The starting design is a 126-residue nanobody directed at an HTH arsR-type domain-containing protein from Methanocorpusculaceae. All structures and effects described here come from a structural model and, however plausible, remain unverified predictions.

Target: MTEQIFKALGDATRLRIVALLMQRELCVCEVMDCLDLSQPNASRHLTILKNAGVLSGRKQAQWAYYKISETFPEELYQYLSKTAPEIPGYAAAIERLHNSTAAEKCGCTHEEKKS

Starting design: QVQLVESGGGLVQAGGSLRLSCAASGRASRLQLTGWFRQAPGKEREIVGAITNVGGVTYYADSVRGRVTISRDYAQNTVYLQMNSLKPEDTAVYYCAAAKSVYNLYKSGEGDFDYWGQGTQVTVSS

Residues are numbered sequentially along each chain, without an antibody numbering scheme. In the binder's CDR1, Ser29 and Arg30 engage target Glu74, and Gln32 meets target Met22 and Tyr77. In CDR2, Val54 lies against target Met22, Ser81 and Tyr90. CDR3 spans target Gln23, Arg24, His98 and the C-terminal tail. Every swap is made in the binder, on the best design so far, called the incumbent.

## Design 1

Ala99→Thr + Leu105→Ala, compared with the incumbent, is predicted to produce much looser binding. In CDR3, Leu105 rests on target His98, a contact the shorter alanine loses, while position 99 has no lasting contact either way. Binder Val54 also loses its backbone hydrogen bonds, despite gains nearby. Neither swap can be blamed alone.

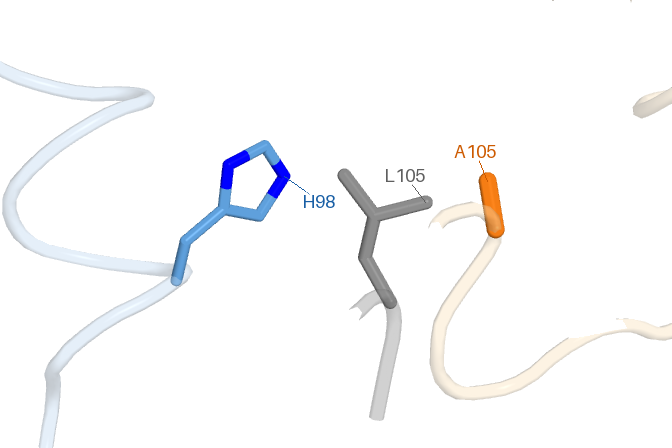
Leu105→Ala beside target His98, with the old side chain gray, the new one orange and target residues blue. These views use one predicted model apiece and draw its polar contacts as dashes; only those that persist from model to model count as bonds in the text.

## Design 2

Bottom line on Tyr106→Arg + Gly111→Ser: poorer predicted binding. In CDR3, Tyr106 lies against target His98 and Asn99, and arginine trades this for a salt bridge to target Glu95. Position 111 only grazes the target either way. An exposed charge pair may be poor compensation for the ring.

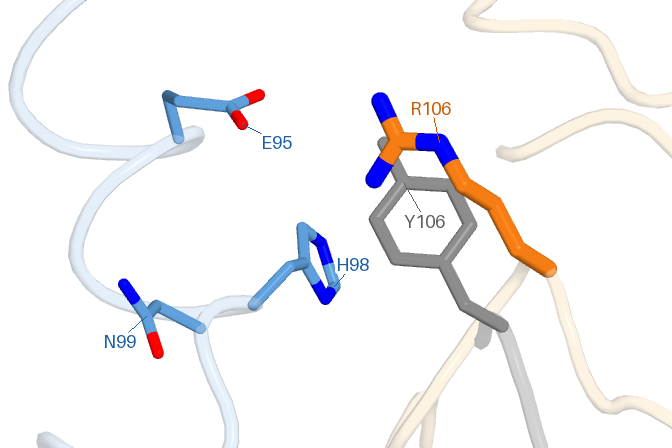
Tyr106→Arg with target Glu95, His98 and Asn99.

## Design 3

My guess from the model is that Gln32→Ile + Val102→Trp weakens binding. Ile32 gives up target Met22 and Tyr77 for Gln23 and Arg24. Trp102 reaches target Arg24 and His110 but loses valine's backbone hydrogen bonds to Gln23 and Arg24, and its contact with His98. The large ring may push CDR3 out of register.

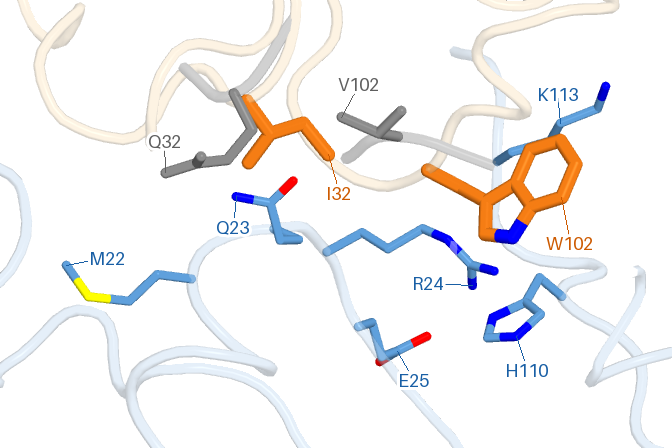
Val102→Trp + Gln32→Ile near target Met22, Gln23, Arg24 and His110, with the old binder laid onto the new pose.

## Design 4

The predicted effect of Gly55→Ala on binding is negative. The added methyl turns a glancing CDR2 contact into packing against target Tyr90, but neighboring Val54 loses its backbone hydrogen bonds to target Gln23 and Tyr90. The loop probably needs glycine's small size or conformational freedom.

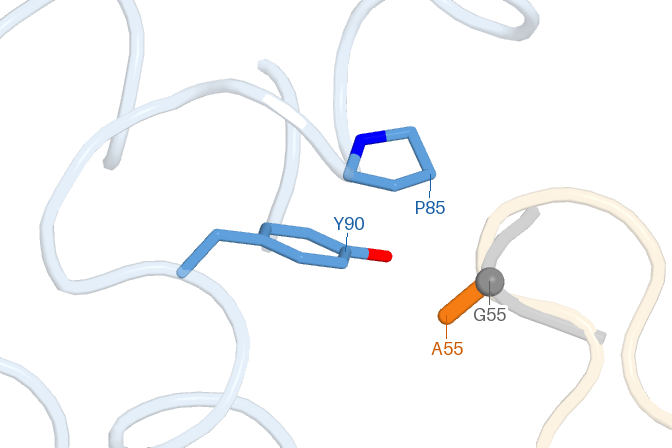
Gly55→Ala beside target Pro85 and Tyr90.

## Design 5

Tyr103→Arg + Gly111→Asn is predicted to bind far more loosely than the incumbent. In CDR3, Tyr103 lies against target Arg24 and His110, and Gly111 skims target Lys113. After the swaps the model cannot place the binder reliably, so repulsion from Arg24 is only a conjecture.

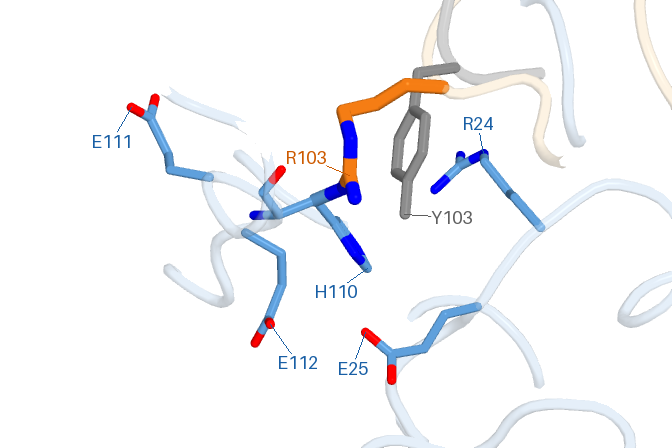
Tyr103→Arg near target Arg24, His110 and Glu112.

## Design 6

Bottom line on Ser29→His + Arg30→Tyr: much poorer predicted binding. Ser29 hydrogen-bonds to target Glu74. Arg30 forms a salt bridge with that same glutamate, bonds to the backbone of target Ser69 and Phe72, and leans on Tyr77. The variant has no dependable placement, perhaps because neither ring can reproduce this polar network.

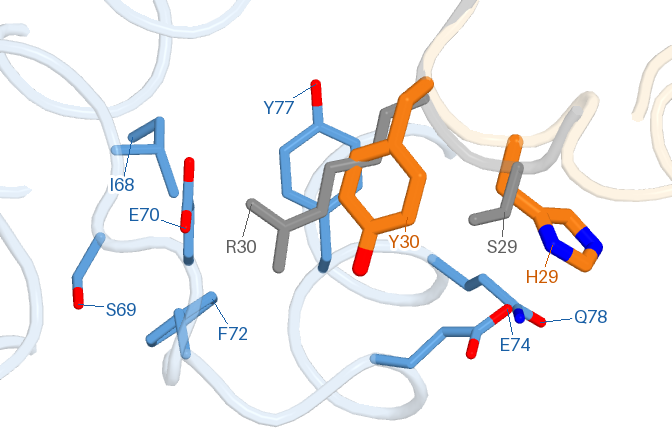
Arg30→Tyr + Ser29→His near target Ser69, Phe72, Glu74 and Tyr77.

## Design 7

Going by the model, my guess is that Gln32→Leu + Val57→Asn greatly weakens binding. Leucine cannot make Gln32's hydrogen bond to target Tyr77, and Val57 in CDR2 only brushes target Ile94 to begin with. The variant's position is too uncertain for contacts to explain the result.

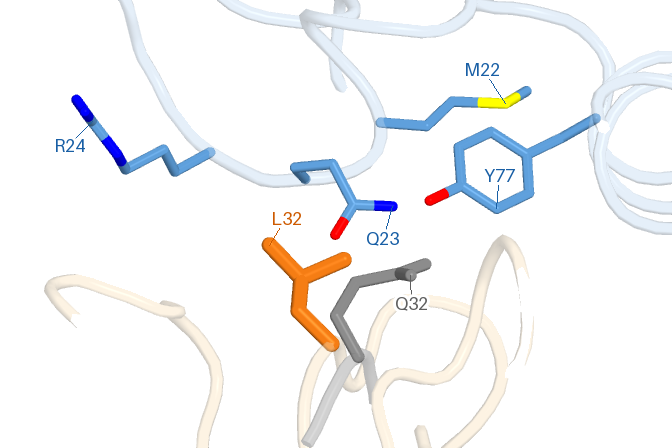
Gln32→Leu near target Met22, Gln23 and Tyr77.

## Design 8

The predicted effect of Gln32→Ala is positive. Alanine gives up the hydrogen bond to target Tyr77 and only skims Met22 and Gln23. However, binder Asn53, Gly55 and framework Tyr74 all gain contact with target Ser81, while Val54 loses its bond to target Gln23. A small residue here seems to let the neighboring loops settle closer. This design becomes the incumbent.

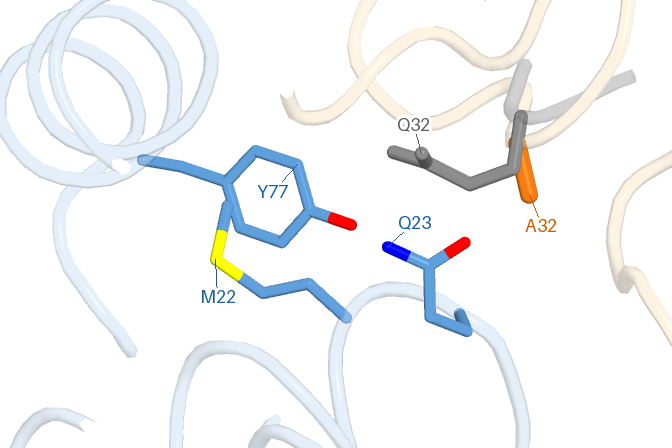
Gln32→Ala with target Met22, Gln23 and Tyr77.

## Design 9

Gly55→Leu, compared with the incumbent, produces looser binding in the model. Leucine reaches target Pro85, Tyr90, Ala91 and Ile94, but glycine's backbone hydrogen bond to target Ser81 disappears, as does Val54's to Tyr90. As with alanine, added packing seems not to repay the disturbed backbone.

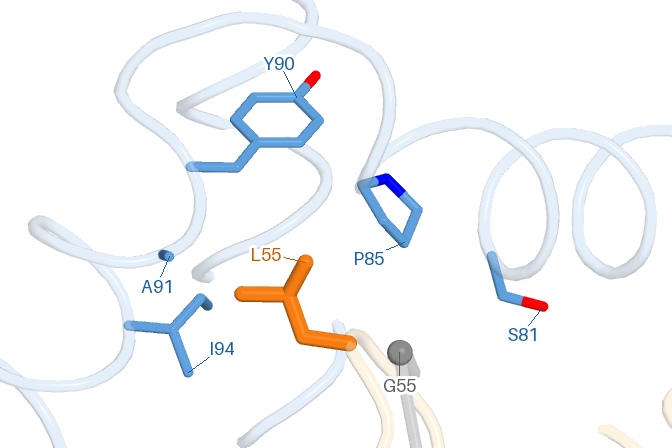
Gly55→Leu among target Ser81, Pro85, Tyr90, Ala91 and Ile94.

## Design 10

Bottom line on Val57→Ile + Tyr103→Arg: poorer computed binding. Ile57 gains contact with target Ile94. Arg103, though, abandons tyrosine's seat against target Arg24, His110, Glu112 and Lys113 and brings a like charge close to Arg24, which is the likelier cause.

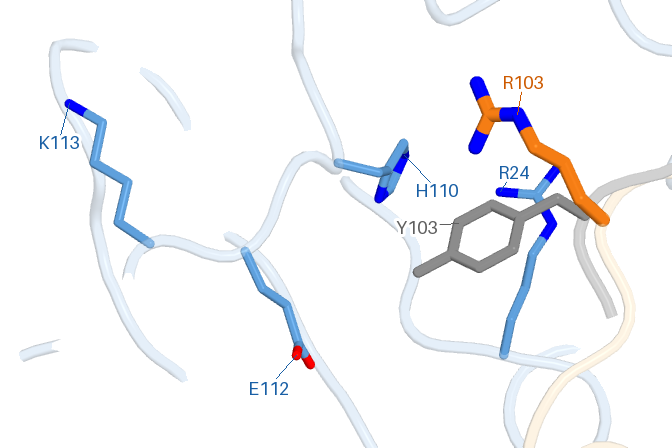
Tyr103→Arg with target Arg24, His110, Glu112 and Lys113.

## Design 11

My model-based guess is that Ala32→Ser + Tyr103→Trp leaves binding about unchanged. Serine stays small and adds hydrogen bonds to the backbone of target Met22 and Gln23, while tryptophan meets the same target residues as tyrosine. Both look tolerated, but the incumbent stays.

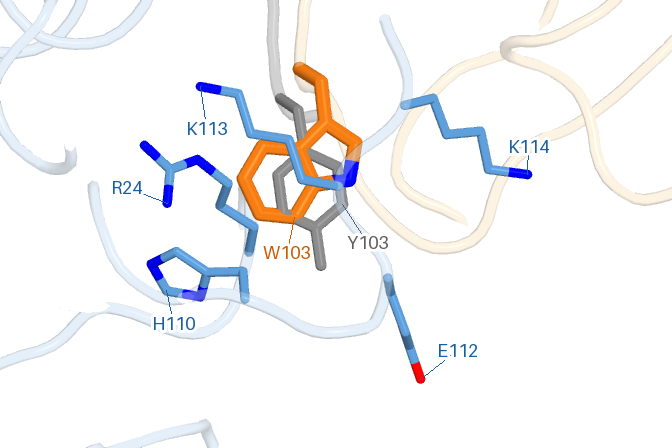
Tyr103→Trp against target Arg24, His110, Glu112 and Lys113.

## Design 12

The effect of Leu105→Tyr on binding is predicted to be negative. Tyrosine still touches target His98, but binder Val102 and Tyr106 both lose it, and Val102's backbone bond to target Arg24 goes too. The larger ring appears to crowd out its neighbors.

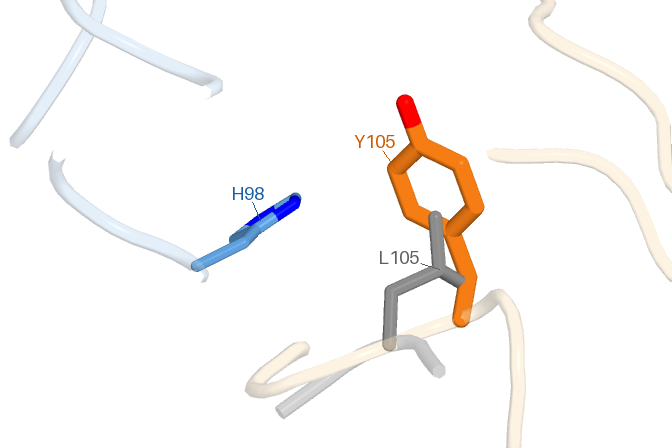
Leu105→Tyr beside target His98.

## Design 13

Tyr103→Lys is expected to produce much looser binding than the incumbent. Lysine forms a salt bridge with target Glu112 but leaves Arg24, His110 and Lys113, and binder Asp114 loses its salt bridge to target Lys114. This lone swap suggests that the largely basic patch suits a broad ring better than another positive charge.

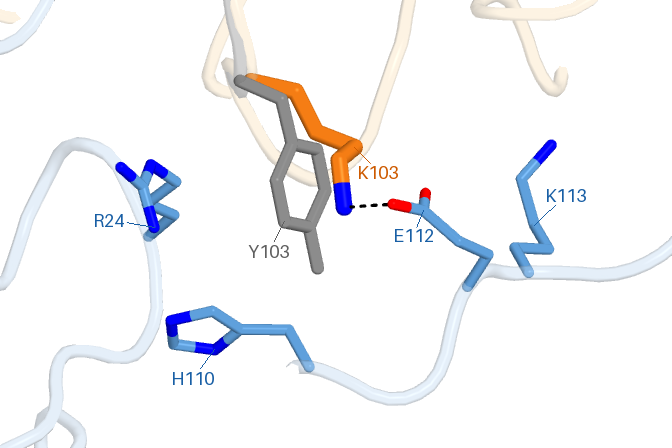
Tyr103→Lys with target Arg24, His110, Glu112 and Lys113.

## Design 14

Bottom line on Asn53→Ser + Tyr103→Phe: predicted binding is essentially unaffected. In CDR2, serine loses asparagine's hydrogen bond to target Ser81, while phenylalanine keeps tyrosine's packing partners. Neither that bond nor the tyrosine hydroxyl seems essential, and the incumbent is retained.

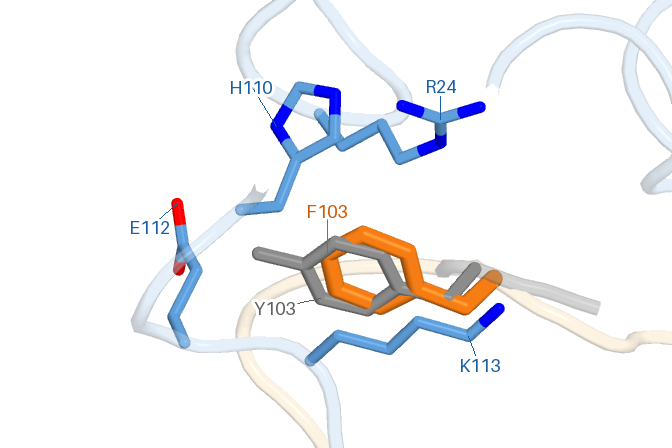
Tyr103→Phe against target Arg24, His110, Glu112 and Lys113.

## Design 15

From the prediction, my guess is that Arg30→Val + Tyr103→Phe sharply weakens binding. Phenylalanine again preserves the ring's contacts, but the short, uncharged valine keeps none of arginine's links to target Ser69, Phe72, Glu74 and Tyr77. Since Phe103 is tolerated in design 14, losing Arg30 is the probable cause.

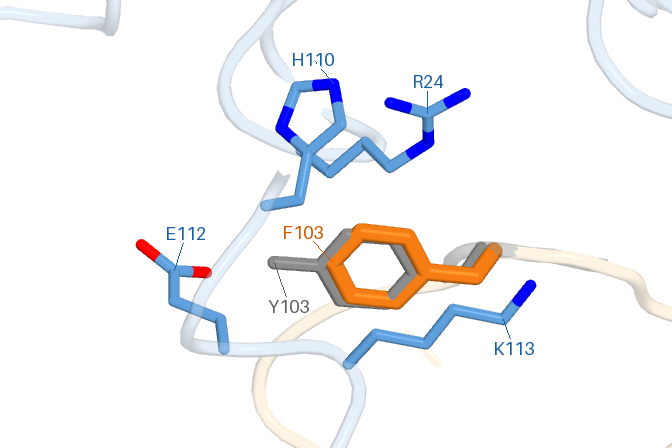
Tyr103→Phe beside target Arg24, His110, Glu112 and Lys113.

## Design 16

The modelled effect of Val57→Glu + Val102→Ile on binding is positive. Isoleucine, branched like valine, keeps the backbone bonds to target Gln23 and Arg24 and the contact with His98. Glu57 merely brushes target Ile94. The contacts change too little to explain the gain, and both swaps carry forward in the new incumbent.

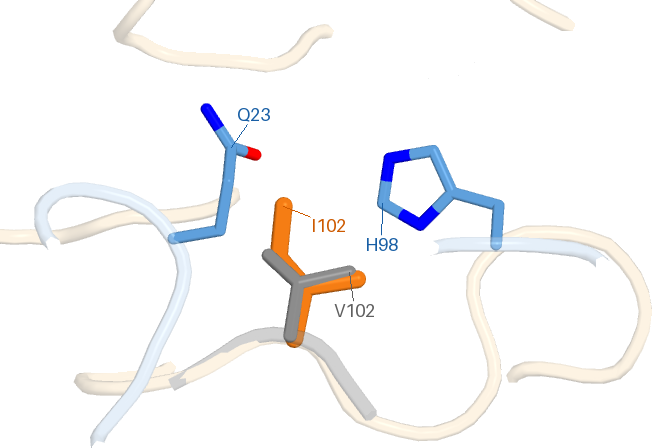
Val102→Ile with target Gln23 and His98.

## Design 17

Val54→Ile + Ile102→Tyr, set against the incumbent, gives far looser predicted binding. Ile54 extends its packing to target Ala19 and Ala84 but loses the backbone bond to Tyr90. Tyr102 still hydrogen-bonds to target Gln23, yet the backbone pairing and the His98 contact are gone. This echoes Trp102, although either swap could be responsible.

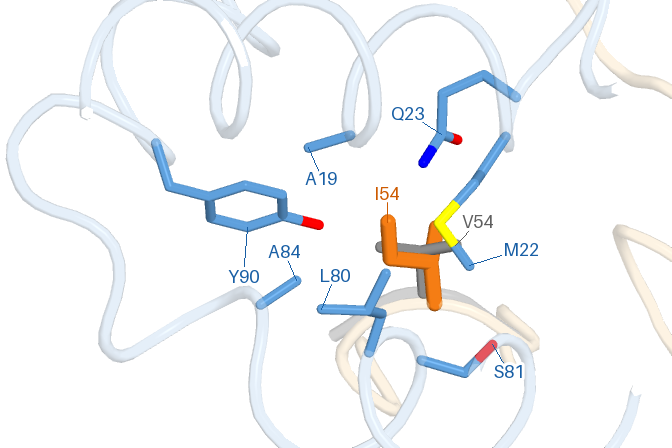
Val54→Ile among target Ala19, Met22, Ser81, Ala84 and Tyr90.

## Design 18

Bottom line on Thr52→Met + Ser101→Glu: improved predicted binding. In CDR2, methionine reaches target Ile94 and His98, where threonine has no lasting contact. In CDR3, glutamate stays against target Arg24, whose positive charge plausibly suits it, and adds a hydrogen bond to the backbone of target Glu25. Binder Asn104 also engages His98, while Asn53 loses target Ser81. The credit cannot be divided, and both swaps are kept.

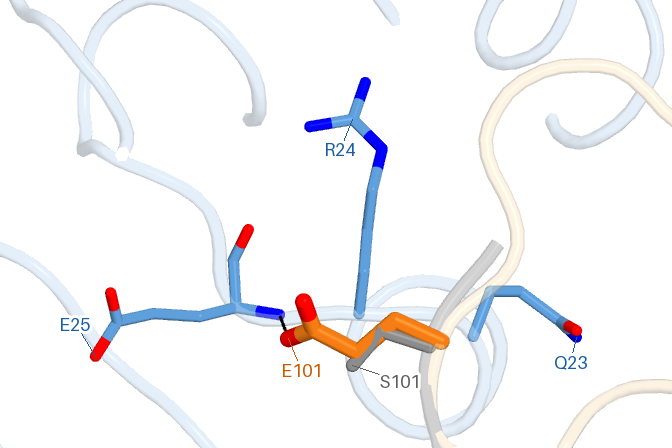
Ser101→Glu with target Gln23, Arg24 and Glu25.

## What this target wants

Design 18 is the best overall, carrying Gln32→Ala + Thr52→Met + Val57→Glu + Ser101→Glu + Val102→Ile. Its interface is modelled with confidence, and it is predicted to bind far better than the starting design.

Final design: QVQLVESGGGLVQAGGSLRLSCAASGRASRLALTGWFRQAPGKEREIVGAIMNVGGETYYADSVRGRVTISRDYAQNTVYLQMNSLKPEDTAVYYCAAAKEIYNLYKSGEGDFDYWGQGTQVTVSS

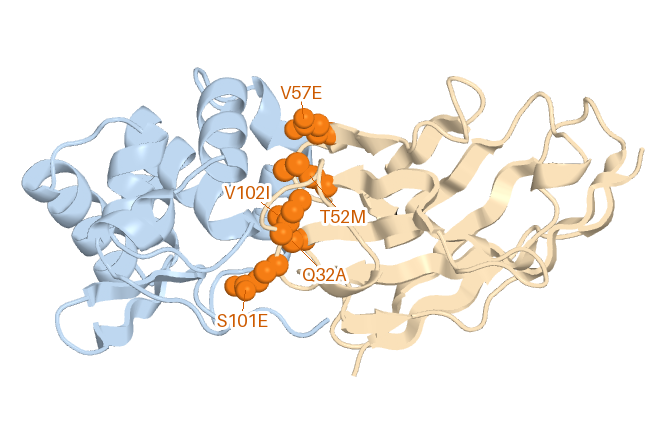
The final complex, with the target pale blue, the binder pale orange and side chains that differ from the start as orange spheres.

In the binder's CDR1, the predictions favor Arg30, facing target Glu74 and the nearby backbone, and a small residue at 32. In CDR2, they favor Val54 against target Met22 and Gly55 bonded to the backbone of target Ser81. In CDR3, they favor valine or isoleucine at 102 for backbone pairing with target Gln23, an aromatic ring at 103 against target Arg24, and Leu105 and Tyr106 near target His98. Met52, Glu57 and Glu101 belong to the best design, though each is tested only in a pair.

The predictions argue against a side chain at 55, a positive charge at 103 and a bulky ring at 105, and more tentatively against rings at 102 and larger aliphatic residues at 32. On this target, extra packing or a new salt bridge is not expected to pay if it displaces backbone hydrogen bonds or a well-seated ring.